# Mutating a minibinder against a Rhodobacterales alkylhydroperoxidase

Target, alkylhydroperoxidase from Rhodobacterales: MSDKIPFTFEELVWKSWSHPARLEDCTPAQIAVLEESDPSAKTNEYYLTLIRDEQALKARSQLYNAIMYPREGARRADREFAATAESRVNGCVFCASVHARLFVTFGKDRPSMAALLDEGIGAELPPKLRAIADFAAALAAVPPAAGPEHVAALREVGYSDAEIGDIGNAVAMFAWANRLMLTLGEPERKA

Starting binder: GKTIRERMEDLYRRKAEAGAASEDGKVTVQDIIDVAADDHEDEDVKETDEEVVKVVVEYMLLLPPDDQEKLANLLKQQFGLRKLVDKVLAEN

All structures and binding effects here were predicted by computation, not measured at the bench.

## Helix 2 and its neighbors

The first candidate, E to P at position 43, was predicted to favor binding strongly and became the current lead. Neither residue held a steady target contact, and the binder even lost bonds from its E47 and R82, so contacts did not explain the gain. Proline may have stiffened this loop after helix 2.

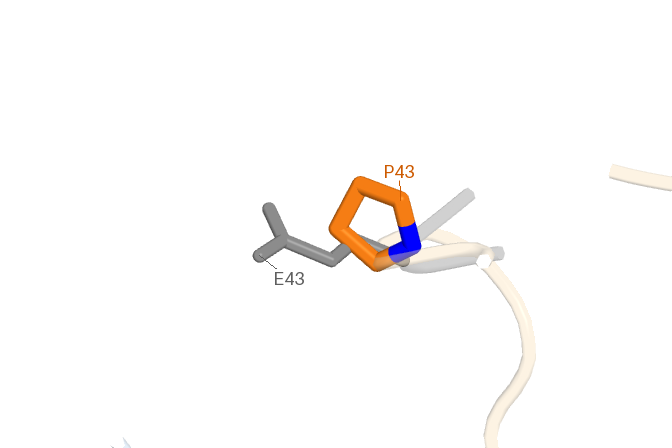
E to P at position 43, with the old side chain gray and the new one orange; target residues, blue in other close-ups, are too distant to appear. Each close-up shows one of several predicted models, with close polar atoms joined by dashes; some don't hold up in repeat predictions, and the text doesn't count them.

Combining D to N at position 34, E to I at 41 and Q to S at 77 made the predicted interaction much weaker than the current lead's. Removing the helix 2 acids cost salt bridges to target K108 and R75, and isoleucine could not replace glutamate's hydrogen bonds to the backbone of target R76 and A77. Serine in helix 4 still rested on target P39, leaving the lost acids as the likelier culprits.

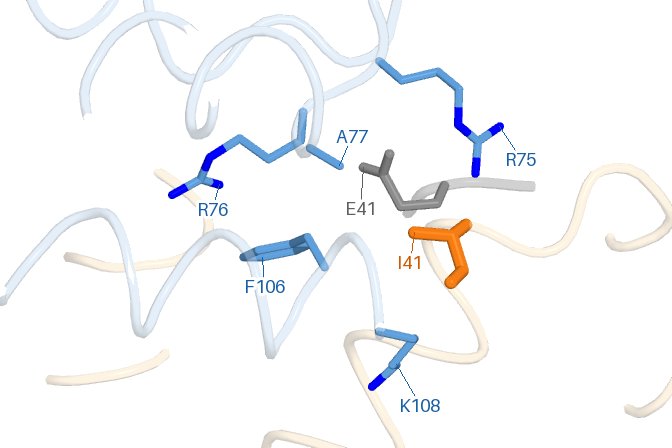
E to I at position 41, beside target R75, R76, A77 and F106.

Together, D to N at position 39, R to M at 82 and L to A at 84 were predicted to give a better binder. Binder N39 hydrogen-bonded to target R71 in place of a salt bridge. In helix 5, position 82 traded hydrogen bonds to the target backbone for packing against target E36, D38 and P39, while 84 made no steady contact. None could be credited alone, and all three joined P43 in the current lead.

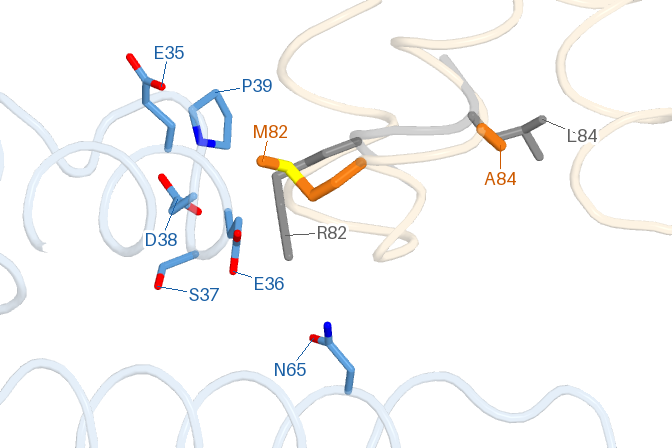
R to M at position 82 and L to A at 84, with target E35 through P39.

## Around the edge of the interface

The candidate with K to E at position 46 was expected to bind about as well as the current lead. Neither side chain engaged the target from this loop, which probably explained why reversing the charge mattered so little.

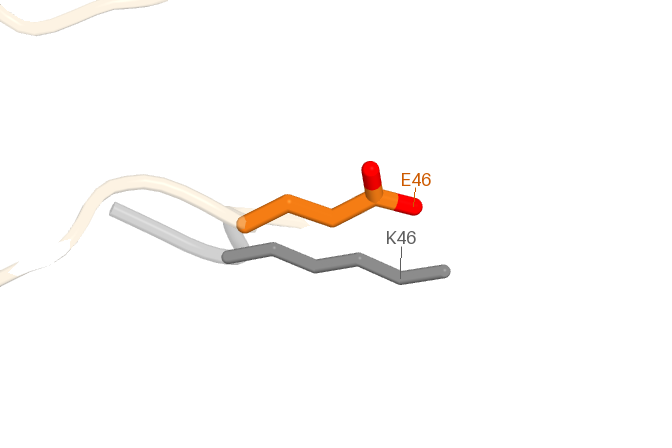
K to E at position 46, with no target residue close enough to draw.

Computationally, the binder carrying L to K at position 74 bound comparably to the current lead. This helix 4 position had no lasting target contact before or after. Neither this mutation nor the previous one was kept.

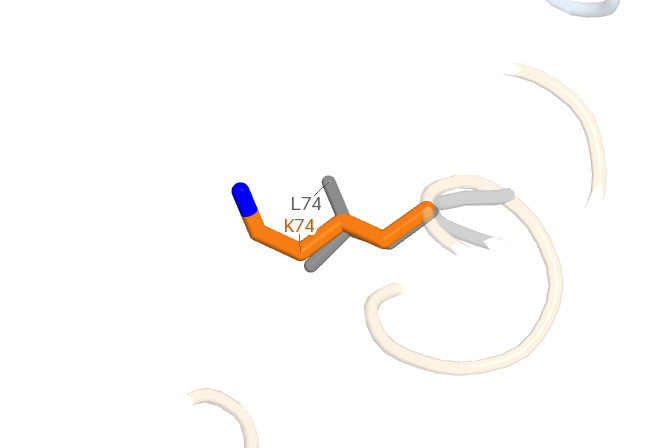
L to K at position 74, with no target residue in range.

## Helices 2, 4 and 5 along the target surface

A candidate with N to Y at position 39, V to D at 45 and M to A at 82 was modelled as a poorer binder. Tyrosine still hydrogen-bonded to target R71, but loop position 45 lost its glancing contact there. Alanine gave up methionine's packing, and binder E41 lost its salt bridge to target R75. New bonds from binder E47 and D49 to target R71 apparently did not compensate.

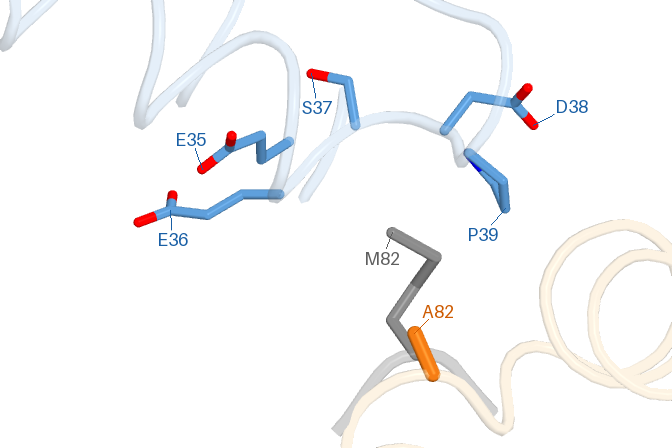
M to A at position 82, opposite target E36, D38 and P39.

Taken together, A to V at position 37, E to D at 41 and N to E at 73 appeared to disfavor binding strongly in the prediction. Aspartate, one carbon shorter, kept the salt bridge to target R75 but missed the backbone of R76 and A77. Valine lost alanine's contact with target T105, and binder E73 only grazed target P39. Any of these could have contributed.

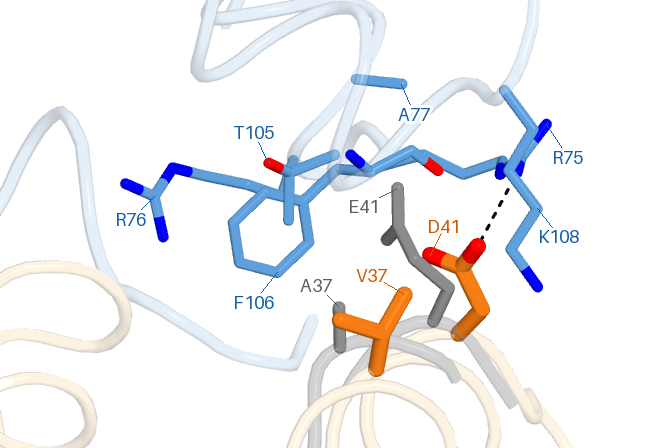
E to D at position 41 and A to V at 37, with target R75, R76, T105 and F106.

Relative to the current lead, M to F at position 82 made the computed interaction neither stronger nor weaker, and was not kept. The ring covered the same target patch, plus S37, suggesting that either large hydrophobic side chain would serve.

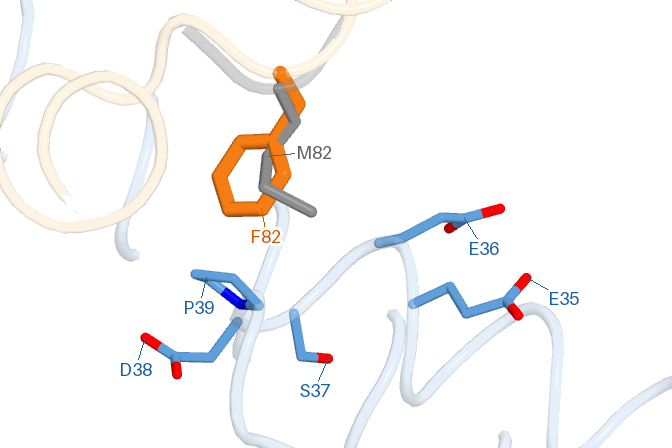
M to F at position 82, against target E36, S37, D38 and P39.

Changing A to L at position 37, Q to Y at 78 and F to W at 79 was predicted to leave a far poorer binder. Leucine and tyrosine retained the old contacts, and tyrosine added target T105 and F106. Tryptophan, however, left target F106, and binder D34 and D38 lost their salt bridges to target K108. The combined bulk may have kept helices 2 and 4 from seating properly.

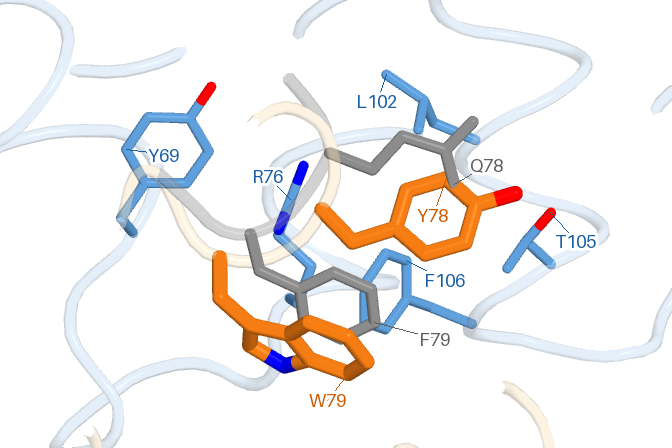
Q to Y at position 78 and F to W at 79, among target Y69, R76, L102 and F106.

## Around target R71, R76 and F106

The candidate with E to H at position 41 was expected to be much less able to bind. Histidine reached target R71 and still bonded to the R76 backbone, but gave up the R75 salt bridge, the A77 hydrogen bond and the F106 packing. A mostly neutral ring seemed a poor substitute for a carboxylate among these arginines.

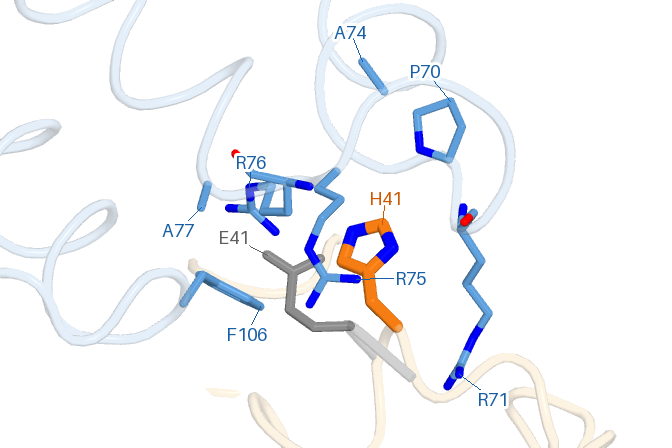
E to H at position 41, with target R71, R75, R76 and A77.

Computationally, the binder carrying F to H at position 79 bound far less favorably than the current lead. Both rings lay against target F106, so the contacts alone did not explain it. Histidine is smaller and more polar, and was probably costlier to bury there.

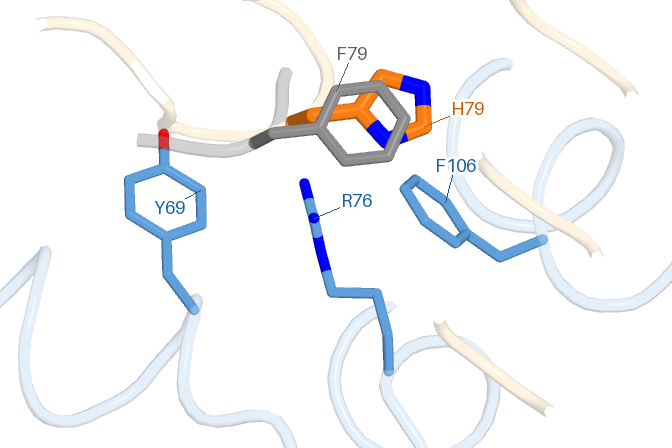
F to H at position 79, near target Y69, R76 and F106.

With D to W at position 38, E to W at 41 and M to S at 82, the design was modelled as a severely compromised binder. It could not be placed reliably on the target, so its new contacts were unknown. The mutations had removed the acids that paired with target K108 and R75, along with the methionine that covered target P39.

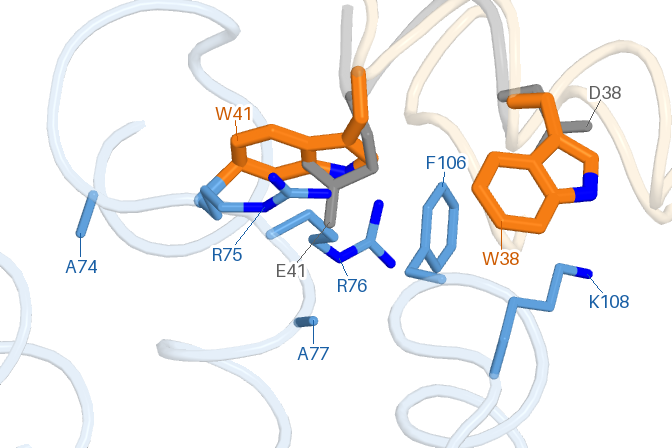
E to W at position 41 and D to W at 38, with target R75, R76, F106 and K108.

As a set, N to Q at position 39, D to Y at 42 and Q to H at 77 were predicted to disfavor binding heavily. Position 39 stopped hydrogen-bonding to target R71, and the loop tyrosine found no steady partner. Histidine lay against target P39 and S40 without glutamine's bonds to target D38 and Y69. Binder H40 and E41 also lost contacts, so the cause may have been distributed.

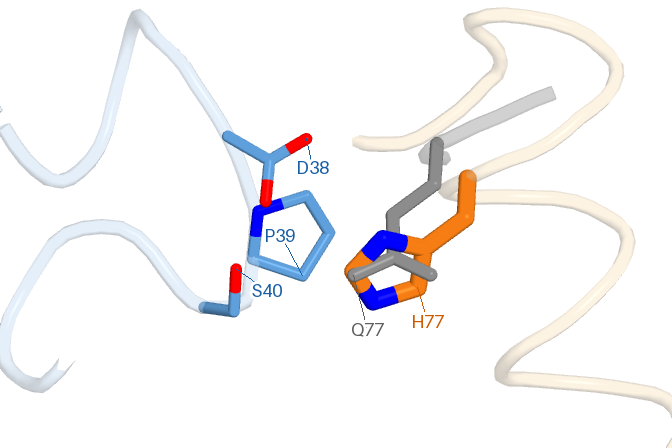
Q to H at position 77, beside target D38, P39 and S40.

Relative to the current lead, H to Y at position 40 made the predicted interaction much weaker. Histidine had nestled among target R71, R76 and F106, with its backbone bonded to R71. Tyrosine may have been too large for that space, though no trustworthy bound arrangement emerged to support this.

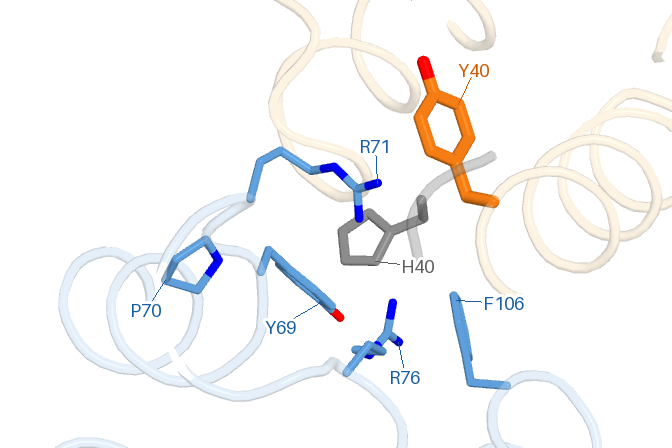
H to Y at position 40, with target R71, R76 and F106.

Mutating E to R at position 41 was predicted to leave a far poorer binder. Arginine lost the salt bridge to target R75 and reached toward target F106 and K108, while binder N39 let go of target R71. Charge repulsion probably added to the cost of losing glutamate's bonds to the target backbone.

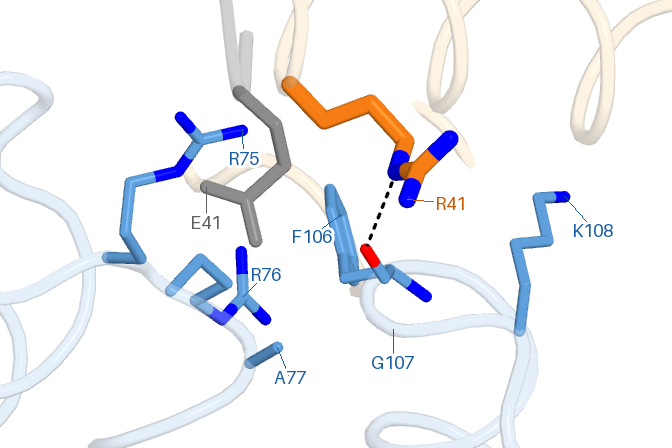
E to R at position 41, among target R75, R76, F106 and K108.

The candidate with N to W at position 39 was expected to bind about as well as the current lead, and was not kept. Tryptophan preserved the backbone bond to target R71 and replaced the side-chain bond with packing. Binder D42 and V45 gained backbone bonds to that arginine, yet the extra contacts brought no predicted benefit.

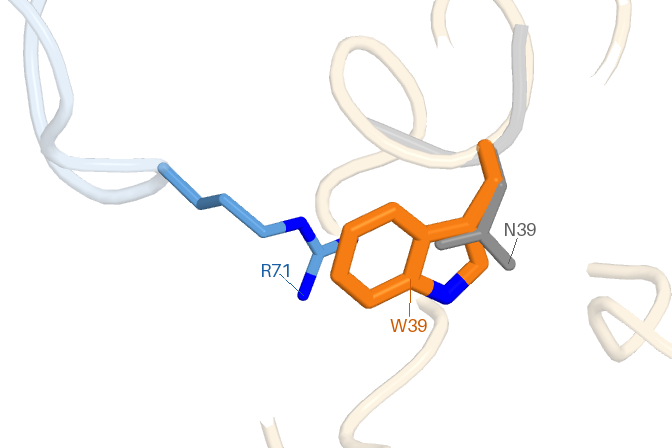
N to W at position 39, beside target R71.

Computationally, the binder carrying Q to L at position 78 bound far less favorably than the current lead. Glutamine had rested on target L102, with its backbone bonded to target R76. Leucine settled on target F106 instead, and the binder shifted, parting its F79 from F106 and its Q77 from target D38 and P39. The branched side chain may have disturbed the seating of helix 4.

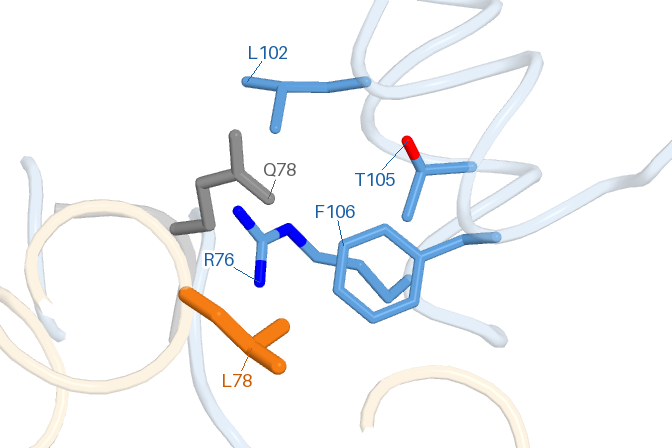
Q to L at position 78, with target R76, L102, T105 and F106.

A candidate with D to E at position 38, E to D at 41 and M to G at 82 was modelled as a poorer binder. Binder E38 only brushed target K108, and glycine lost the helix 5 packing. This time binder D41 kept the bonds to the backbone of target R76 and A77 but lost the R75 salt bridge. The milder drop than in the earlier D41 candidate hinted that those backbone bonds mattered more, although the accompanying mutations differed.

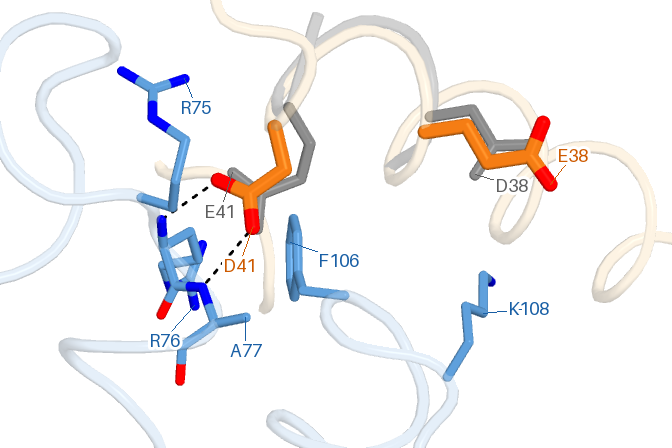
E to D at position 41 and D to E at 38, with target R75, R76, A77 and K108.

## The whole interface

The best design carried E to P at position 43, D to N at 39, R to M at 82 and L to A at 84. It was predicted to bind far better than the start, with a confidently modelled interface.

Final binder: GKTIRERMEDLYRRKAEAGAASEDGKVTVQDIIDVAADNHEDPDVKETDEEVVKVVVEYMLLLPPDDQEKLANLLKQQFGLMKAVDKVLAEN

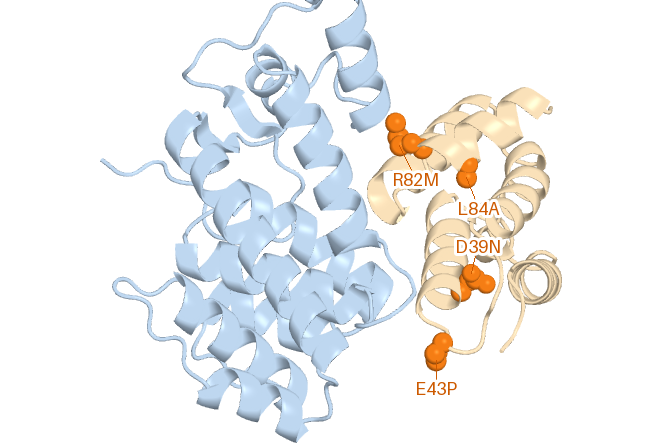
The final complex, with the target pale blue, the binder pale orange and the mutated side chains as orange spheres.

The predictions favored a helix 2 built around glutamate at 41, which reached both target R75 and the neighboring backbone, and histidine at 40, tucked among target R71, R76 and F106. Aspartates at 34 and 38 facing target K108, and a small alanine at 37, also looked useful, though they were changed only in combinations. Proline at 43 was strongly favored without any steady contact.

On helix 4, the predictions favored glutamine at 78, phenylalanine at 79 against target F106 and, less certainly, glutamine at 77. Position 82 accepted methionine or phenylalanine, and 39 accepted asparagine or tryptophan. The predictions argued against replacing binder E41, enlarging H40, putting leucine at 78 or a polar ring at 79, and, with less certainty, shrinking the side chain at 82.